User: An arginine sits in a loop near the start of my target, an immunity protein 50 of a polymorphic toxin system from Gammaproteobacteria. How does a 68-residue minibinder engage the site around it?

Target: MKFDNRYIIEIGSLIIQSDDLTTEDWDSVSIIFDVGEGHVANSGFIYLGNDVEPCIAEIDDEPVAIDNKVIEFREHIESVSGHKFKQLLVQIERGSGKIKIDFEFDNHERWKITPSNINEIKGYLKPNFD

Starting binder: MKLSLEDLKEILKELVEEDKDVDHAEIYLEEQEGNKMKARVIFYKKDGVIEYIVEFDADKNSIIITKQ

In silico complex, binder last:
Amino acid sequence: MKFDNRYIIEIGSLIIQSDDLTTEDWDSVSIIFDVGEGHVANSGFIYLGNDVEPCIAEIDDEPVAIDNKVIEFREHIESVSGHKFKQLLVQIERGSGKIKIDFEFDNHERWKITPSNINEIKGYLKPNFD
Amino acid sequence: MKLSLEDLKEILKELVEEDKDVDHAEIYLEEQEGNKMKARVIFYKKDGVIEYIVEFDADKNSIIITKQ
């Protein structure tokens, strides 16, 4: 299969180029990708100082490009590990340029953002690279 | 399910393969302690060199990449 072998870096680059991250100031970001049979969606938060705003990682004119790259990455991880992740958490710190990836293979609700949990999970998902 | 260290090493190798702008790449395993690994990945391109530090934690299924 002839894919770009820098999936993690490309996903991070696409997130940084998304509409919300190019139009707003930010210190860090967390994006959760929910991936299942026949579907992919993302949601997350932009962090600036003590402020937290919800966001979606999408690029104008190519609204599914980031999600499609994550699907390609999921196929790649399956080829390596034999398993498909159900959620992917991508966190980026602007000042350091660090990208953190966390895989969830079993619990498709681990990082799911809902109206009932949004005020707690936004704090829980704040990036910490230490 | 958690990724094994062997799975993560294979992921690192594929991170550096078959980029058309990269002439070749090198991976240096700098640290391995328990279920954690730190590697330096160097991409040699026609117009320069890009270096990454990659840290992963198999217990957390977590990868951190830092551009140098």

Model: That arginine, target Arg6, meets binder Leu15, Asp19 and Phe43. The binder's fourth strand pairs with target Ile99, Ile101 and Phe103, while its first helix lies against the target helix bearing His76 and Val80. All structures here are computed, so every binding outcome is a prediction rather than a measurement.

User: In the first trial, does Glu17→Thr + Asn61→Trp in the binder leave binding unchanged?

Model: No, predicted binding goes down. Glu17 grazes target Asn5, while Asn61 pairs with the backbone of target Phe103 and rests against Phe105. The variant has no reliable placement, so contacts cannot explain the decline.

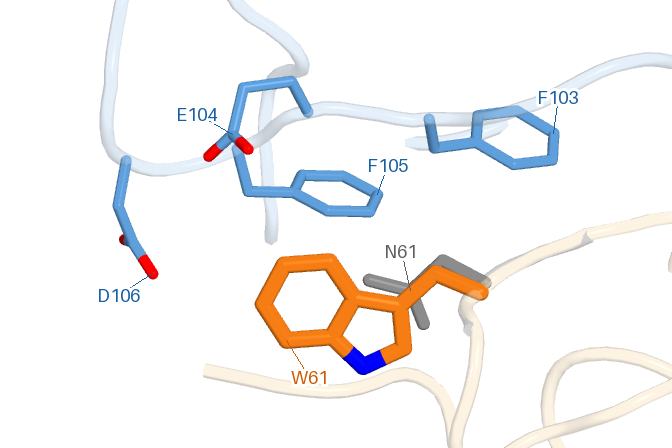
Asn61→Trp near target Phe103 and Phe105, with the old side chain gray, the new one orange and target residues blue. These views use one predicted model apiece and draw its polar contacts as dashes; some don't hold up in repeat predictions, and the text doesn't count them.

User: Would dropping Asp19→Glu + Ser62→Ile + Thr66→Phe mean missing a better binder?

Model: No, drop it; modelled binding declines. Originally, Asp19 forms a salt bridge with target Arg6, Ser62 hydrogen-bonds to target Asp102, and Thr66 touches target Lys98. Isoleucine cannot make serine's bond, but with the new arrangement uncertain, the cause stays open.

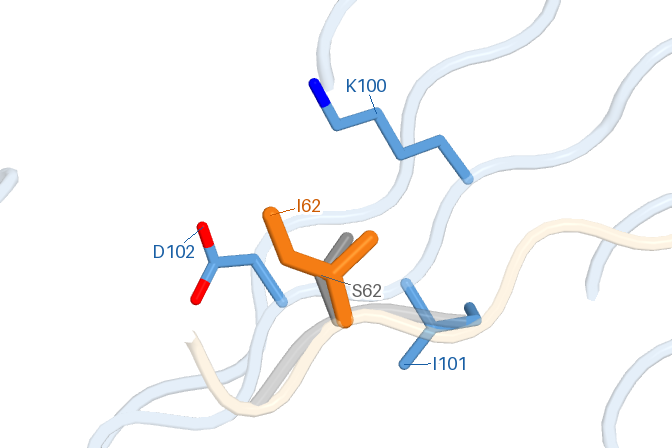
Ser62→Ile beside target Lys100, Ile101 and Asp102.

User: Does Thr66→Trp favour or disfavour binding?

Model: It strongly favours predicted binding and becomes the current lead. Both residues lie against target Lys98, but the broad indole ring may cover the lysine's long chain better. Binder Asp19 also loses a close approach to the like-charged target Asp4.

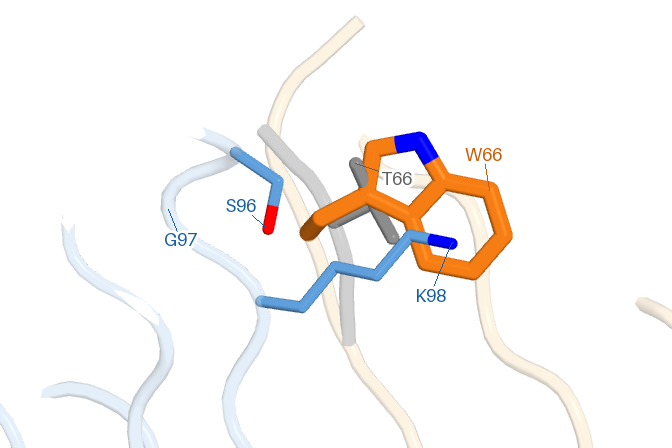
Thr66→Trp beside target Ser96, Gly97 and Lys98.

User: Ile65→Trp would impair recognition of the target. True?

Model: True, and severely, in the prediction. Tryptophan keeps the backbone bond to target Ile99 and the contact with Ile8, and adds Ile9; binder Leu15 also gains target Tyr7. These contacts don't explain the loss, though the ring may be too bulky here.

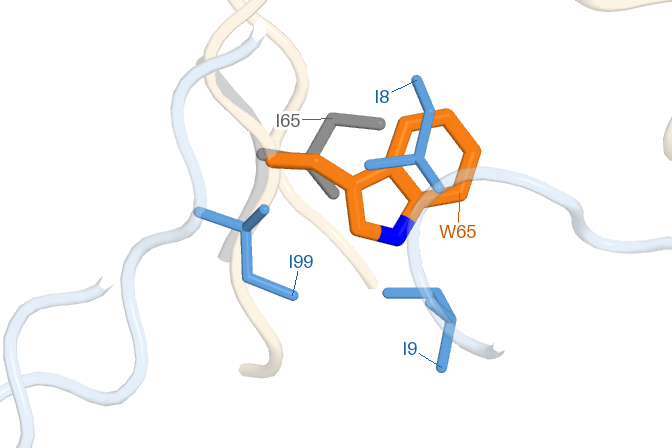
Ile65→Trp among target Ile8, Ile9 and Ile99.

User: Would Glu14→Tyr + Leu15→Met + Val41→Leu make a stronger or weaker binder?

Model: Stronger, as modelled, and all three join the current lead. Glu14 only brushes the target, whereas Tyr14 settles against target Tyr7 and His76. Met15 still meets target Arg6, position 41 has no lasting contact, and binder Ile65 shifts from target Ile8 to Ile9. Aromatic packing plausibly helps, but no replacement is tested alone.

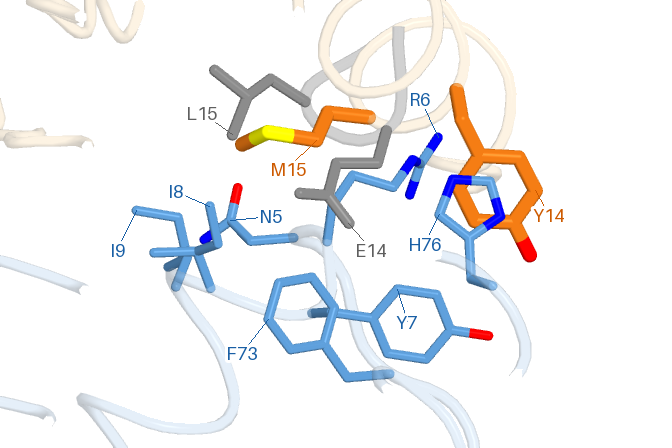
Glu14→Tyr + Leu15→Met near target Arg6, Tyr7 and His76.

User: Does Ile64→Tyr leave binding unchanged?

Model: No, predicted binding falls sharply. Ile64 nestles among target Lys98, Lys100 and Phe129. The tyrosine variant finds no dependable binding arrangement, perhaps because its ring is too large for that space.

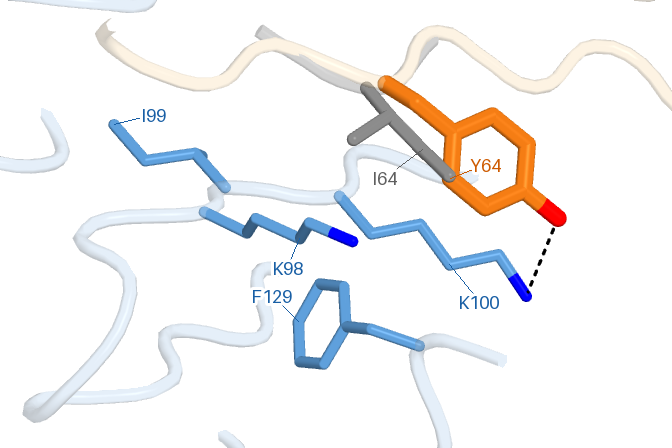
Ile64→Tyr beside target Lys98, Lys100 and Phe129.

User: If I skip Val16→Ala + Glu18→Asn + Lys20→Glu, do I miss a better binder?

Model: No, binding is expected to decline. Unlike Glu18, Asn18 touches target Asn5 and makes backbone hydrogen bonds with it. Position 16 still lacks a steady contact, and position 20 still skims target Lys2. The contacts leave this loss unexplained.

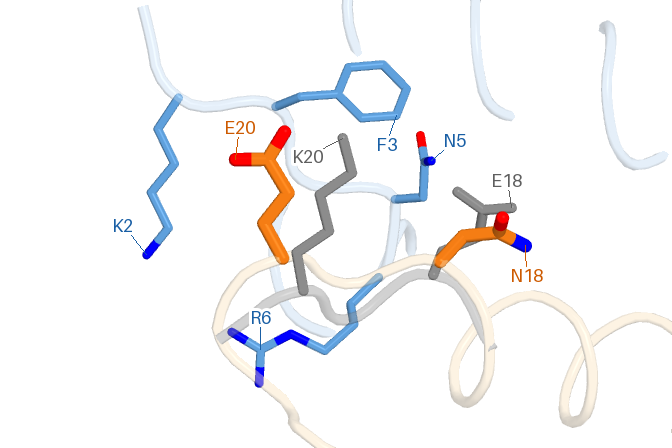
Glu18→Asn + Lys20→Glu near target Lys2 and Asn5.

User: Comment on whether Tyr52→Trp favours binding.

Model: It disfavours predicted binding. Either ring on the binder's third strand rests on target Ile9, which binder Met15 now reaches too. No lost contact accounts for the result.

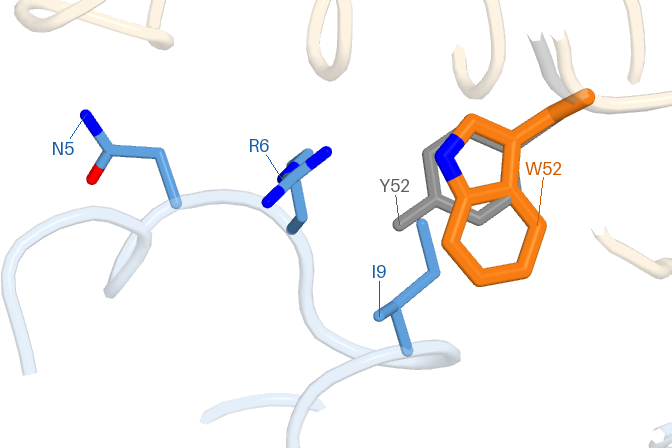
Tyr52→Trp near target Asn5, Arg6 and Ile9.

User: Ile64→Glu would impair recognition. True?

Model: True, modelled recognition suffers greatly. Glutamate makes a salt bridge with target Lys98 and keeps Phe129, but gives up packing against both lysines, while binder Ile65 loses target Ile9. Charge pairing seems a poor substitute for that fit.

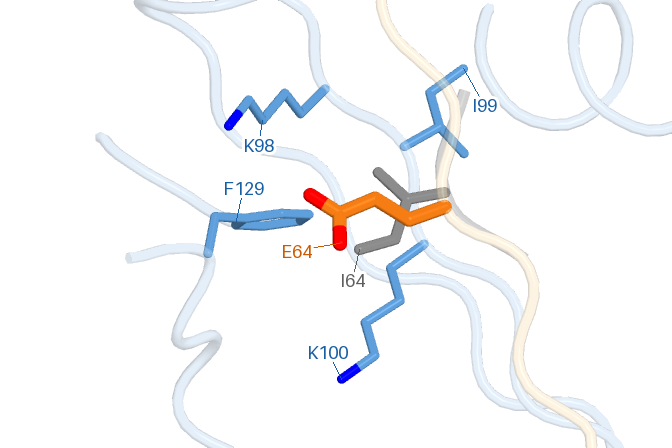
Ile64→Glu beside target Lys98, Lys100 and Phe129.

User: With Val16→Gln, is the binder stronger or weaker?

Model: Much weaker, by prediction. Neither residue touches the target consistently, so the effect may be indirect, perhaps through how the first helix sits within the binder.

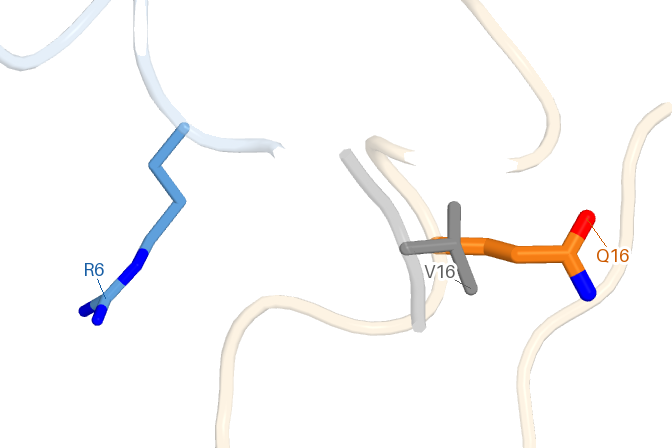
Val16→Gln with target Arg6.

User: Does binding stay the same with Val16→Met + Asp19→Asn?

Model: No, computed binding goes down. Asn19 removes a like-charge approach to target Asp4, and position 16 still has no stable target partner. Binder Met15 gains target Ile9, while Ile11 loses target Val80. Replacing Val16 may again be costly, though this trial cannot separate the two.

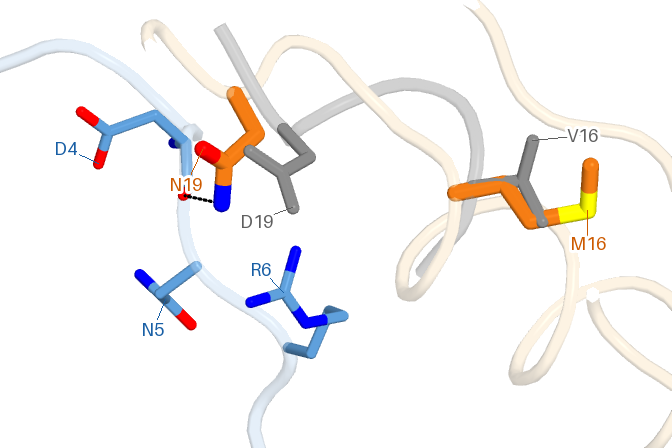
Val16→Met + Asp19→Asn with target Asp4, Asn5 and Arg6.

User: Would leaving out Asp7→Lys + Ile64→Glu cost me a better binder?

Model: No, predicted binding declines steeply. In the current lead, Asp7 lies against target Val80 and Ser81, and Ile64 against target Lys98, Lys100 and Phe129. The variant cannot be placed reliably, but Glu64 already fares badly alone.

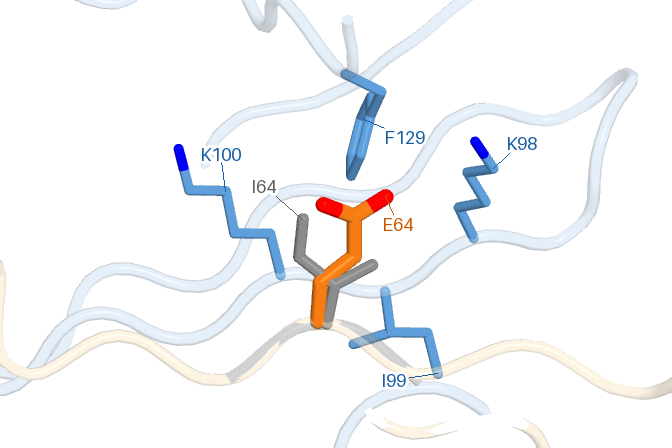
Ile64→Glu with target Lys98, Ile99, Lys100 and Phe129.

User: Is Leu8→Phe + Ile64→Thr favourable or unfavourable?

Model: It favours predicted binding, and both enter the current lead. Thr64 keeps target Lys100 and Phe129 but releases Lys98, while position 8 makes no persistent contact either way. Binder Ile65 regains target Ile8, although Ile11 and Asn61 lose packing on target Val80 and Phe103, respectively. Threonine's branched shape suits a strand, and Phe8 might fill the binder's core, but neither earns separate credit.

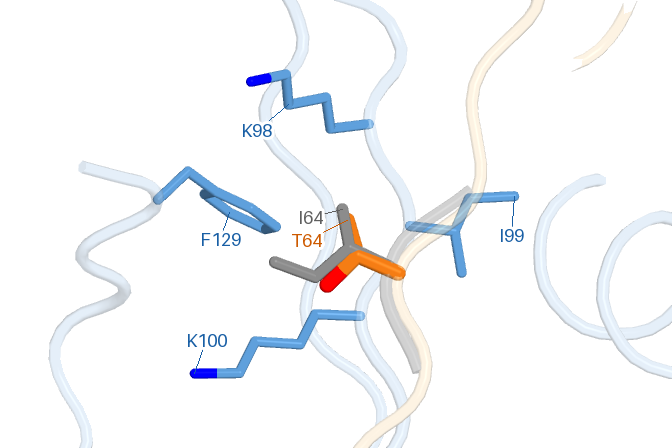
Ile64→Thr beside target Lys98, Lys100 and Phe129.

User: Ile11→Met + Phe43→Met + Thr64→Lys would impair recognition. True?

Model: True, the predicted impairment is large. Met11 adds target Phe73 to Ile77, and Met43 keeps target Arg6. Lys64, however, loses target Phe129 and brings positive charge beside Lys100, which may hurt. Binder Tyr14 also loses target Tyr7, and Asn61 trades a hydrogen bond for packing.

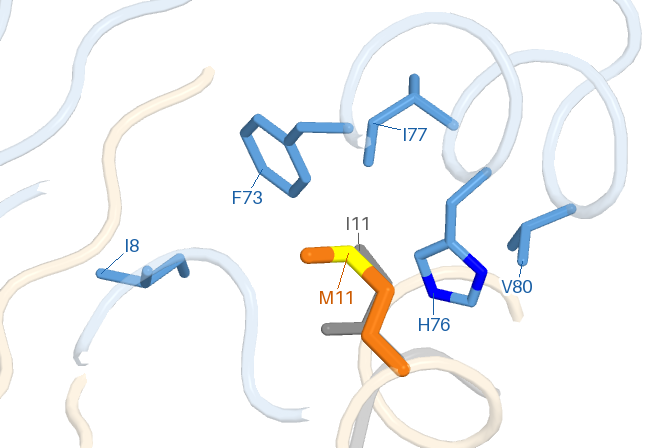
Ile11→Met near target Phe73, Ile77 and Val80.

User: Would you call Tyr52→Thr + Ser62→Asp + Thr64→Val stronger or weaker?

Model: Far weaker, as modelled. Thr52 no longer reaches target Ile9. Asp62 gains a salt bridge to target Lys100 but replaces the hydrogen bond to Asp102 with a like-charge encounter. Val64 adds target Lys98, while binder Tyr14 and Met15 lose target Tyr7 and Arg6. Lost packing and repulsion could both contribute.

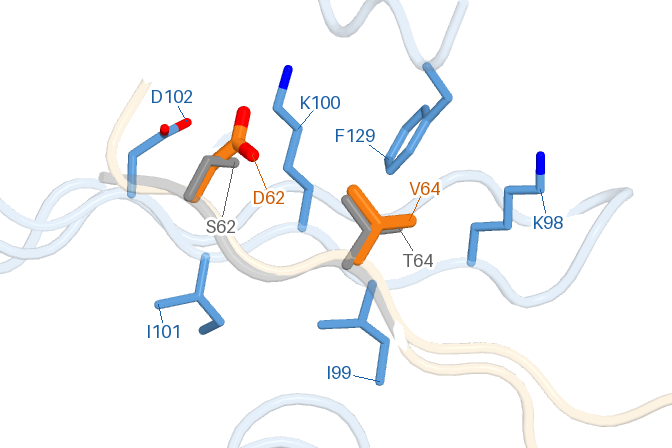
Ser62→Asp + Thr64→Val near target Lys98, Lys100, Asp102 and Phe129.

User: Does Leu3→Phe + Asp7→Tyr + Tyr14→Pro leave binding unchanged?

Model: No, predicted binding drops a long way. Position 3 keeps target Phe103 and Phe105, and position 7 keeps Val80 and Ser81. Pro14 loses target Tyr7 and His76, along with the backbone bond to Asn5. Proline may also distort the helix, making it a plausible but unproven cause.

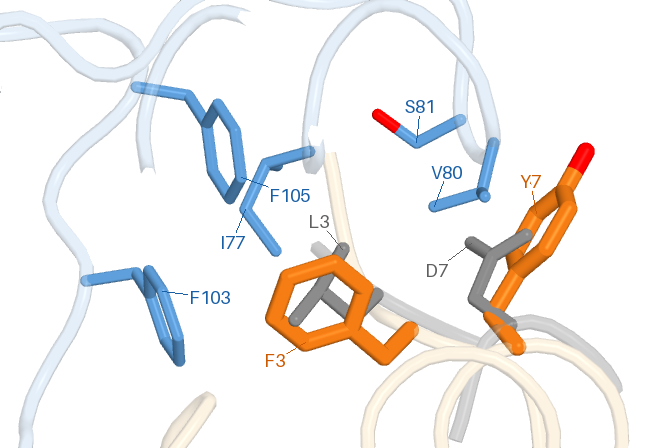
Leu3→Phe + Asp7→Tyr near target Val80, Ser81, Phe103 and Phe105.

User: Would dropping Met15→Asn + Trp66→Tyr mean missing a better binder?

Model: No, expected binding is much poorer. Met15 lies against target Arg6, whereas Asn15 only grazes target Met1 and Lys2. Tyr66 retains target Lys98, but binder Tyr14 loses target Tyr7 and His76, suggesting that the helix shifts.

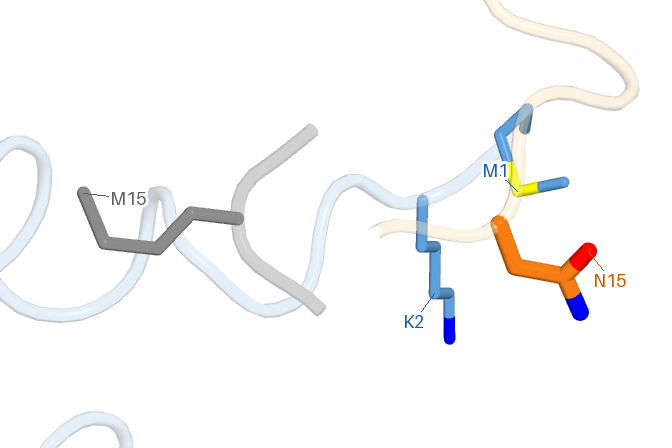
Met15→Asn near target Met1 and Lys2, with the old binder laid onto the new pose.

User: Which design is best overall?

Model: The current lead, with Leu8→Phe + Glu14→Tyr + Leu15→Met + Val41→Leu + Ile64→Thr + Thr66→Trp. It is predicted to bind far better than the start, with a confidently modelled interface.

Final binder: MKLSLEDFKEILKYMVEEDKDVDHAEIYLEEQEGNKMKARLIFYKKDGVIEYIVEFDADKNSITIWKQ

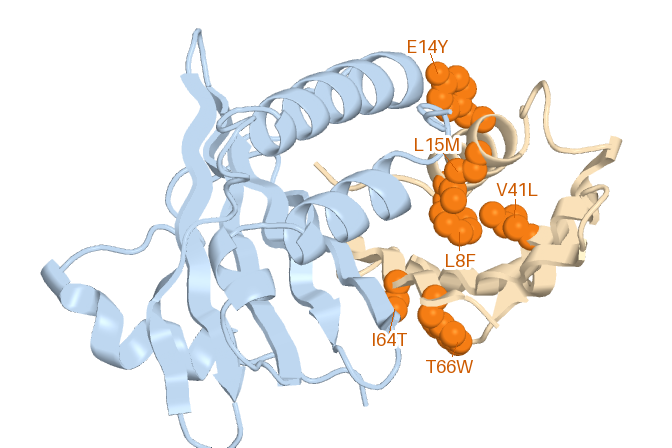
The whole final complex, with the target pale blue, the binder pale orange and side chains that differ from the start as orange spheres.

User: What does this target want from a binder?

Model: The predictions favour a strand paired with target Ile99, Ile101 and Phe103 through binder positions 65, 63 and 61. Tryptophan at 66, against target Lys98, is the clearest single gain. The favoured strand also has isoleucines at 63 and 65, a compact branched residue at 64 against target Phe129, and serine at 62 bonding to target Asp102.

Beside it, the best design sets Tyr14 against target Tyr7 and His76, and Met15 and Phe43 against target Arg6, though that evidence comes from combined replacements. Tyr52 covers target Ile9, and Val16 appears worth keeping despite having no steady contact.

The predictions argue against tyrosine or glutamate at 64 and tryptophan at 52 or 65. Less directly, they discourage lysine at 64, aspartate at 62, proline at 14 and a short polar residue at 15.